Mutations in a nanobody designed against an Rrf2 family regulator

The site on this Rrf2 family transcriptional regulator, from a Chloroflexota bacterium, mixes arginines and acidic residues with leucines, alanines and exposed backbone. A binder must cover the nonpolar patches while finding partners for the polar groups it buries. Here a 115-residue nanobody was mutated stepwise, and each mutant was compared with its parent, the best design up to that point. All structures and effects on binding came from computation, and none was measured.

Target sequence: MRMSSQVEYGLRAMLDIALNGSEGPVQAGDIHRRQGIDEHFISQILLMLRRAGLIESLRGRQGGHRLARPASLITVLEIIEALEGSDEARDRTGRGNIIEVAVVRDAWNEARDRVRCCFRDVTLADLCERRNALSTSSYMI

Starting nanobody sequence: QVQLQESGGGLVQAGGSLRLSCAASGSSVSGATITWYRQAPGKQREWVATMYDDGRIKYASSVEGRFTLSRDNAKNTVYLQMNSLKPEDTAVYYCNLMKRGSFYWGQGTQVTVSS

Predicted structure:
Amino acid sequence: MRMSSQVEYGLRAMLDIALNGSEGPVQAGDIHRRQGIDEHFISQILLMLRRAGLIESLRGRQGGHRLARPASLITVLEIIEALEGSDEARDRTGRGNIIEVAVVRDAWNEARDRVRCCFRDVTLADLCERRNALSTSSYMI
Amino acid sequence: QVQLQESGGGLVQAGGSLRLSCAASGSSVSGATITWYRQAPGKQREWVATMYDDGRIKYASSVEGRFTLSRDNAKNTVYLQMNSLKPEDTAVYYCNLMKRGSFYWGQGTQVTVSS
């Protein structure tokens, strides 16, 4: 299975907001510059994250985007859920009376559920720690 | 078609209690992440509490110890028990359900706490 561009960019946007939000809300233009994500695409991603309740958007001179909850309380699974297409969209045609369709879809959904479980216990704060460990790569050999 | 209906809001005196309900149809609350938010007039939406899909529960510091989330799978409903209410808790309360790449919002229920 492959991580979609939307999921990857959403995870990077959330990580950017978490890392750069200590001095105030993070602006979309700064995420664009830091992450190299197209401005139009970043605007769509931020809208999806806000609609899902994972970020808040603030107006005014000190406006921008901030996490809706502490990074330690936002799971990677939640971010994926906010950005991934609905399971309903994947099953919308619903022709389950064809046995081969049901078998293939059940196998796919089972594997997908196992992948999703891997992200249930990984938090945005865990990703911040991993990123910071790499950036302090004073060392090494 | 998934629908969420909040209920149980109303007017209460400071120190009182209310129980909010978030009843779901078209999707099960079991295996879902349920989050309560609130929004007071002229203020930004504020996170209140989350029940994760595995049953873990977390609260905002402003409500911890006073608010309790619970789930009734048989009634397909999540409850927010609000005790020791303060005027600062006055807001419209919204529930959000997130499951399998989808999320849904209720229409909200008004809570007003008079001093």

Residues are numbered sequentially along each chain, without an antibody numbering scheme. All mutations were in the binder.

The Gly101→Ala mutant was predicted to bind more weakly than its parent. In CDR3, the Gly101 backbone had hydrogen-bonded to target Glu81, whereas the mutant could not be placed reliably on the target. A side chain here may hinder a loop conformation that glycine allows.

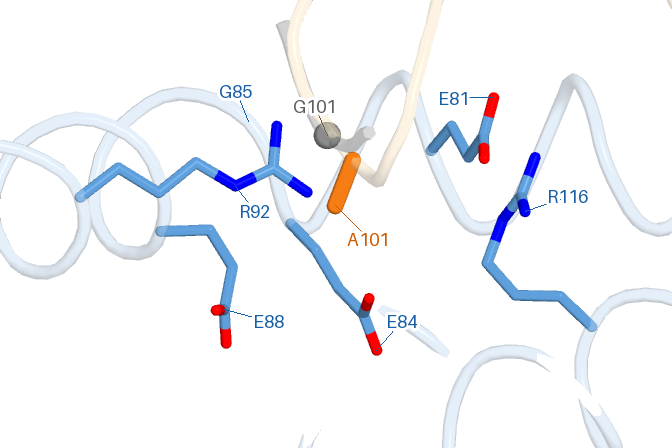
Gly101→Ala near target Glu81, Glu84 and Gly85, with the old side chain gray, the new one orange and target residues blue. The close-ups each come from a single predicted structure, whose polar contacts are dashed; the description keeps to bonds found in a majority of the models.

With Asn96→Gly, the binder was expected to bind less avidly. This CDR3 asparagine had only grazed target Ala52, and the mutant's binding mode was uncertain, so the contacts did not explain the loss.

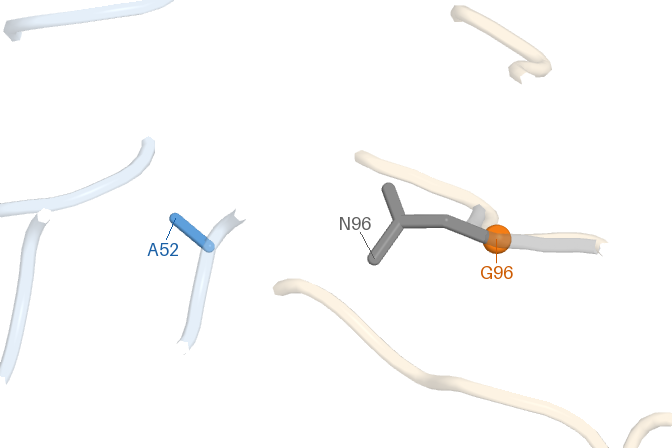
Asn96→Gly, overlaid on the parent's pose, beside target Ala52.

Arg100→Pro made predicted binding worse. The Arg100 backbone in CDR3 had hydrogen-bonded to target Glu81, and no dependable complex emerged for the mutant. Proline lacks an amide hydrogen and restricts the backbone, either of which could have disturbed that bond.

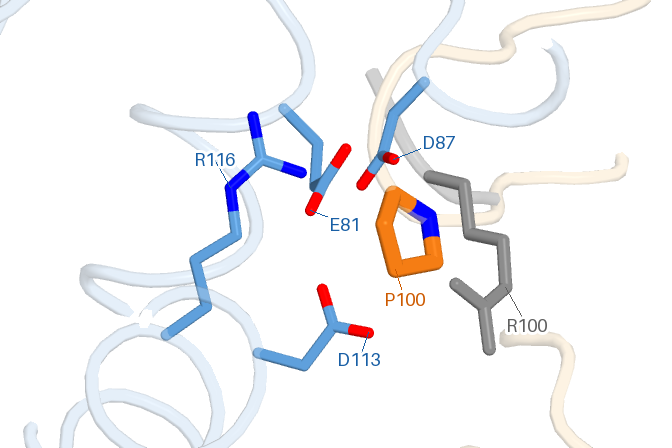
Arg100→Pro with target Glu81, Asp113 and Arg116.

For computed binding, Asp53→Phe was harmful. Asp53 in CDR2 had rested against target Arg120 and formed a salt bridge with it. The mutant's contacts were unresolved, but an uncharged ring cannot replace that ion pair.

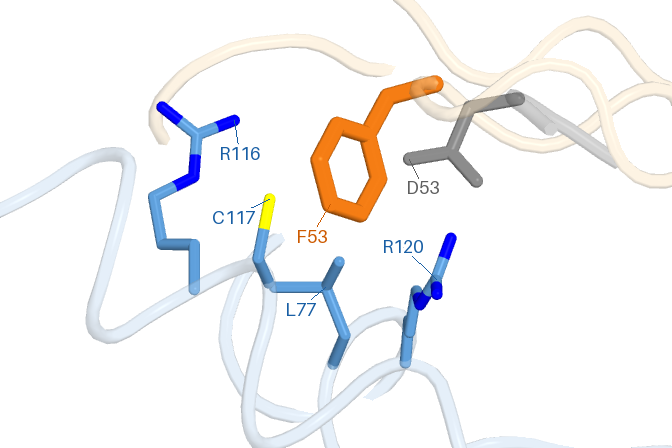
Asp53→Phe with target Leu77, Arg116 and Arg120.

The CDR3 mutant combining Arg100→Phe, Ser102→Arg and Tyr104→Ser had weaker predicted binding than the parent. Previously, Arg100 had bonded through its backbone to target Glu81, Ser102 had brushed target Glu81 and Ser86, and Tyr104 had made no lasting contact. The mutant had no well-defined placement, and no single mutation could be blamed.

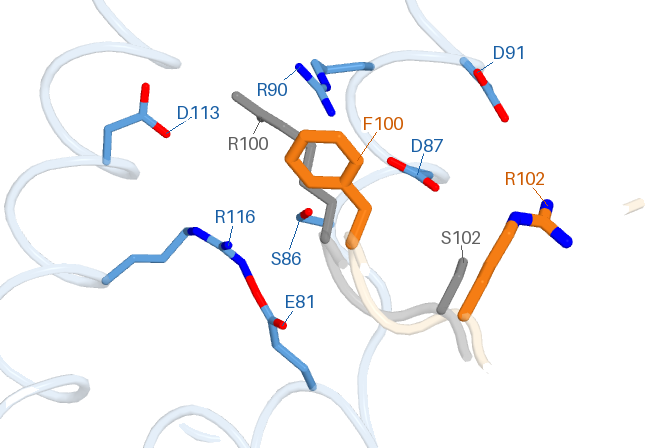
Arg100→Phe and Ser102→Arg with target Glu81, Ser86 and Arg116.

With Ser102→Gly, the binder was expected to bind more avidly, and this mutant became the parent. The serine's faint contacts with target Glu81 and Ser86 disappeared, while binder Arg100 came to lie against target Arg116 despite their like charges. Since the glycine made no consistent contact at this stage, it may have helped by letting CDR3 settle differently.

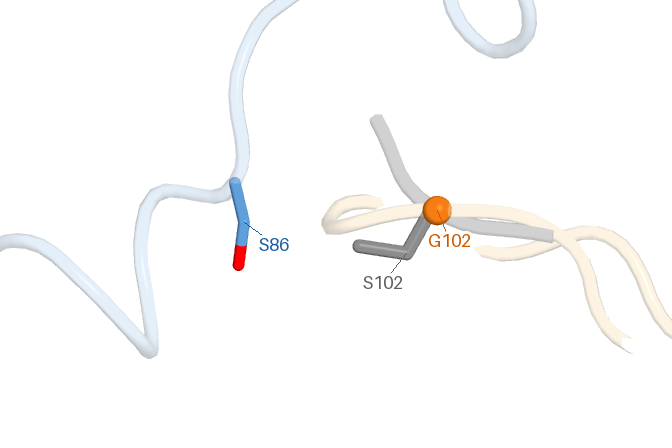
Ser102→Gly beside target Ser86.

Lys58→Gly made predicted binding far better and was carried forward. Lys58 in CDR2 had lain against target Leu73, whereas glycine made no persistent contact. Removing a charge from beside a nonpolar residue may have lowered the cost of shedding water, although the contacts alone did not account for so large a gain.

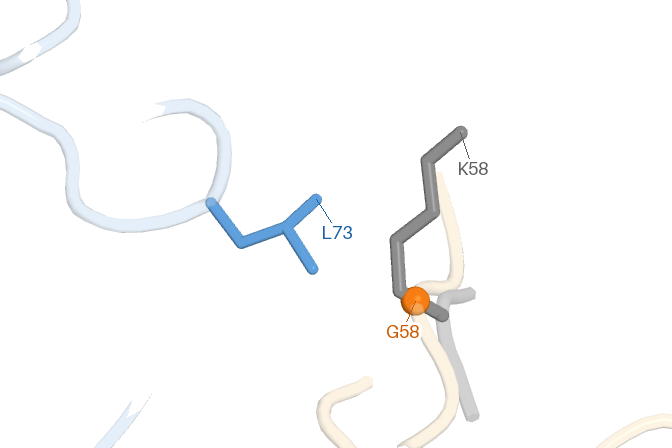
Lys58→Gly beside target Leu73.

Together, Thr35→Ile, Tyr52→Asn and Arg100→Asn were very harmful to modelled binding. Thr35 in CDR1 had only skimmed target Arg69, but Tyr52 in CDR2 had hydrogen-bonded to the target Leu73 backbone and packed against target Thr75 and Glu78. Binder Arg100 had by then added a salt bridge with target Asp113 to its backbone bond. Two well-connected side chains were thus lost at once, and the mutant had no reliable pose from which to separate their effects.

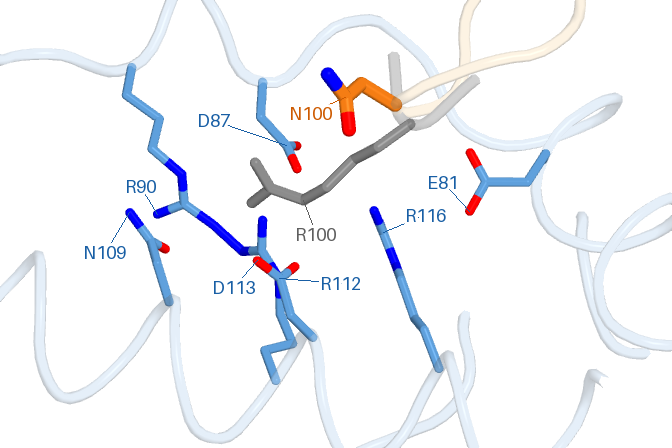
Arg100→Asn, overlaid on the parent's pose, with target Glu81, Arg112, Asp113 and Arg116.

The mutant carrying Thr35→Asn, Gly101→Ile and Phe103→Val was predicted to bind far more weakly than the parent. Phe103 in CDR3 had covered target Arg51, Ala52 and Ala82, of which valine reached only Ala52. Binder Ile101, like the parent's glycine, only grazed the target loop around Gly85. New hydrogen bonds, from binder Asn35 to target Arg69 and from binder Asn96 to the target Ala52 backbone, did not compensate. Reduced packing or a constrained CDR3 could have been responsible.

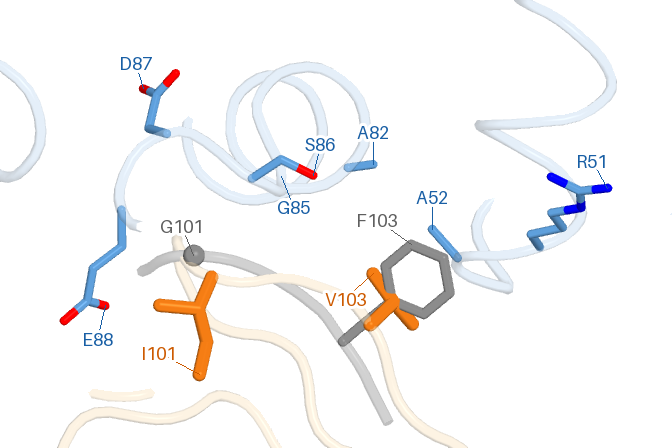
Phe103→Val and Gly101→Ile with target Arg51, Ala52, Ala82 and Gly85.

With Thr50→Gln, Met98→Leu and Lys99→Asn, the binder was expected to bind much less avidly. Met98 in CDR3 had sat against target Glu78, Glu81 and Ala82, while binder Thr50 and Lys99 had lightly touched target Arg69 and Glu81, respectively. The mutant's position on the target was uncertain, and the cause remained unassigned.

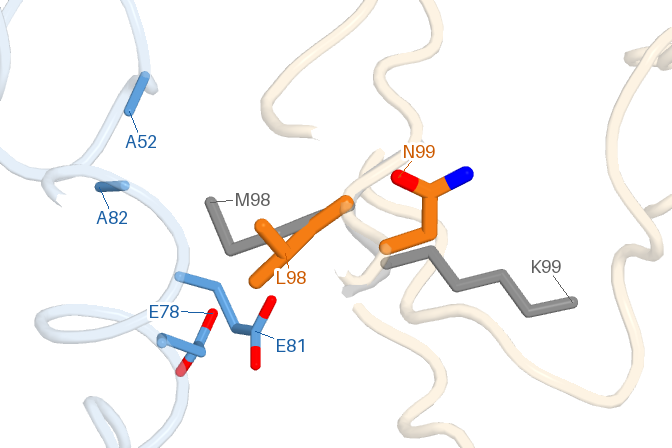
Met98→Leu and Lys99→Asn, overlaid on the parent's pose, with target Glu78, Glu81 and Ala82.

Thr33→Ile left predicted binding about the same and was not kept. The larger CDR1 side chain packed against target Glu78, which threonine had scarcely reached. However, binder Tyr52 lost its own packing on that glutamate and binder Arg56 lost a salt bridge with target Asp121, so gains and losses may have cancelled.

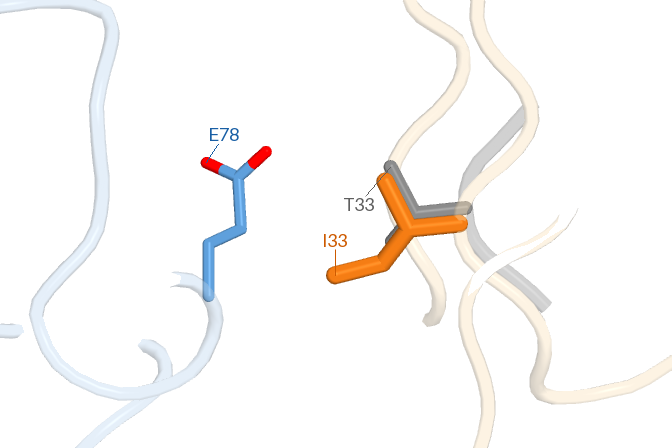
Thr33→Ile beside target Glu78.

For computed binding, Tyr52→Trp was detrimental. Tryptophan lay against target Leu73, Thr75 and Glu78 and hydrogen-bonded to that glutamate, but the tyrosine's bond to the target Leu73 backbone was gone. This suggested that the well-placed hydroxyl mattered more than extra aromatic surface.

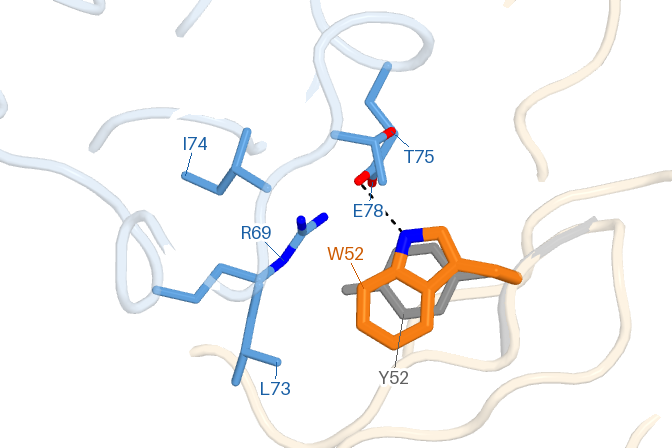
Tyr52→Trp with target Leu73, Thr75 and Glu78.

The Ile34→Val mutant was on par with the parent in predicted binding and was not adopted. Neither side chain at this CDR1 position engaged the target steadily, consistent with the loss of one carbon mattering little.

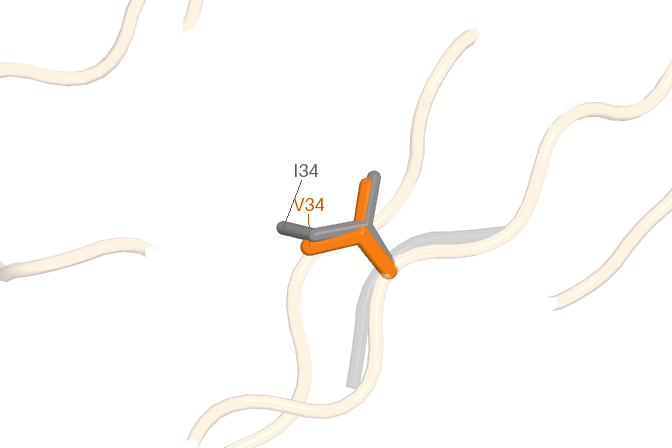
Ile34→Val, with no target residue near enough to be drawn.

With Thr50→Ile, Tyr52→Glu and Asn96→Ser, the binder was expected to bind far less avidly. Binder Thr50 and Asn96 had made only marginal contacts, with target Arg69 and Ala52. Replacing Tyr52 removed its ring and hydroxyl and may have set a negative charge beside target Glu78, but the mutant's pose was uncertain and the three effects could not be separated.

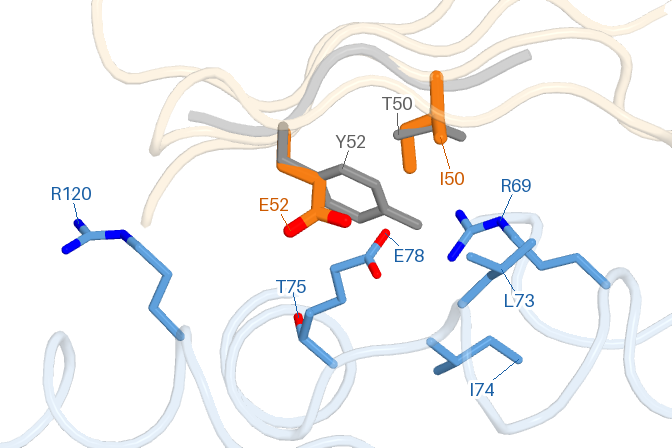
Tyr52→Glu and Thr50→Ile, overlaid on the parent's pose, with target Arg69, Leu73, Thr75 and Glu78.

Ile34→Val, Met98→Leu and Phe103→Gly together made predicted binding better, and all three were carried forward. Leu98 kept the methionine's contacts with target Glu78, Glu81 and Ala82 and added target Ala52. Binder Gly103 gave up most of the ring's packing, and Val34 stayed off the interface.

Elsewhere, binder Tyr37 gained packing on target Ala68, and binder Asp54 formed a salt bridge with target Arg120 as binder Asp53 stopped packing against it. Binder Arg45 exchanged a hydrogen bond to target Arg50 for one to target Arg66. Removing the ring may have let leucine reach further and the nanobody reseat, but neither CDR3 mutation was tested alone.

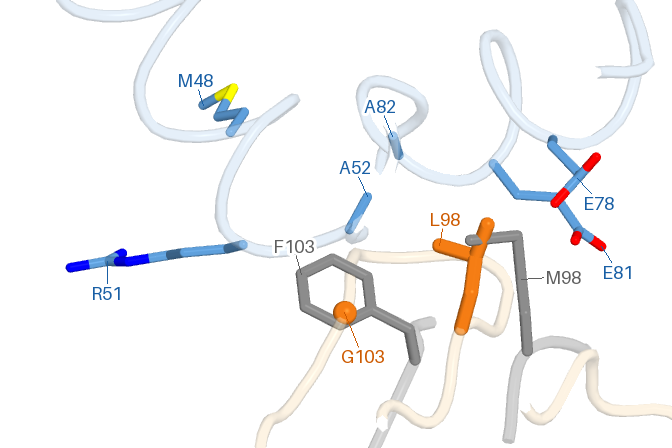
Met98→Leu and Phe103→Gly with target Arg51, Ala52, Glu78, Glu81 and Ala82.

For computed binding, Thr50→Glu was very harmful. This CDR2 threonine had made only glancing contact with target Arg69, and the mutant yielded no trustworthy complex despite the prospect of an ion pair. The position may be too confined for a longer side chain.

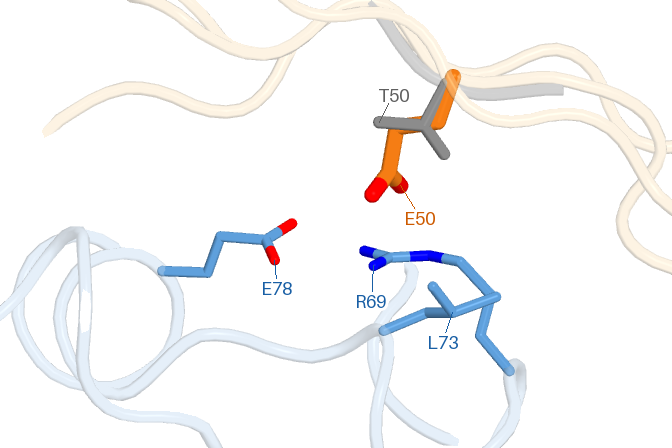
Thr50→Glu, overlaid on the parent's pose, with target Arg69, Leu73 and Glu78.

The Asp53→Glu mutant roughly matched the parent in predicted binding and was not kept. Aspartate had formed salt bridges with target Arg116 and Arg120 while lying near the like charge of target Glu81. Glutamate kept only the Arg120 bridge but avoided that repulsion and rested against target Leu77, apparently an even trade.

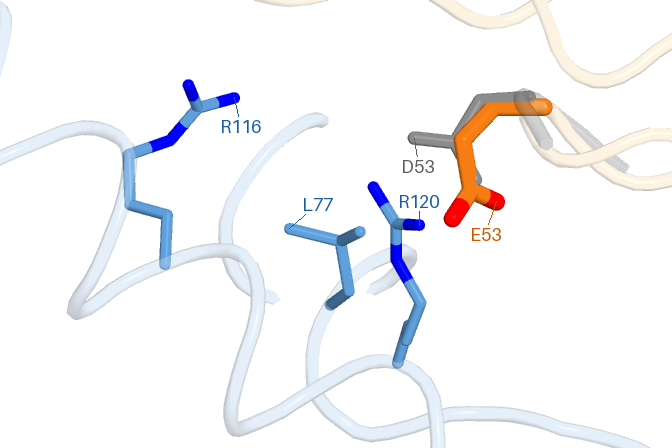
Asp53→Glu with target Leu77, Arg116 and Arg120.

The best design carried Ile34→Val, Lys58→Gly, Met98→Leu, Ser102→Gly and Phe103→Gly. It was predicted to bind far better than the starting nanobody, with a confidently modelled interface.

Final nanobody sequence: QVQLQESGGGLVQAGGSLRLSCAASGSSVSGATVTWYRQAPGKQREWVATMYDDGRIGYASSVEGRFTLSRDNAKNTVYLQMNSLKPEDTAVYYCNLLKRGGGYWGQGTQVTVSS

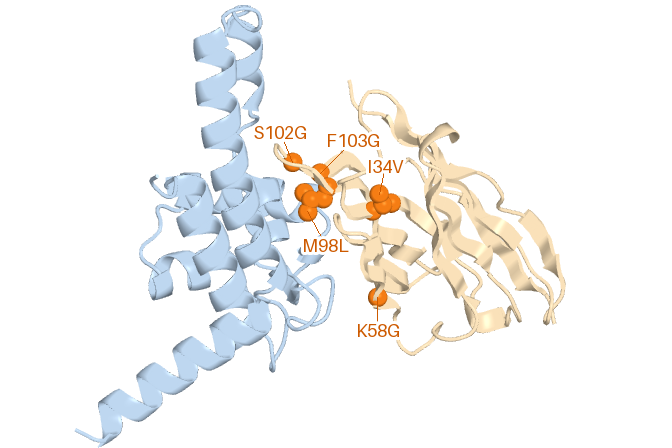
The final complex, with the target pale blue, the binder pale orange and side chains that differ from the start as orange spheres.

For this target, the predictions favored a CDR2 with tyrosine at 52, bonding to the target Leu73 backbone, and acidic side chains at 53 and 54 facing target Arg120. In CDR3 they favored leucine at 98 paired with glycine at 103, and glycines at 101 and 102, whose backbones bonded to that of target Glu81 in the final model. Binder Asn96 and Arg100 added polar contacts, and the unmutated framework residues Tyr37, Gln44, Arg45, Trp47 and Trp105 carried much of the remaining interface. Glycine was strongly preferred to lysine at binder position 58. The predictions argued against enlarging binder Thr50, replacing Tyr52, Asn96 or Gly101, and placing phenylalanine at 53 or proline at 100.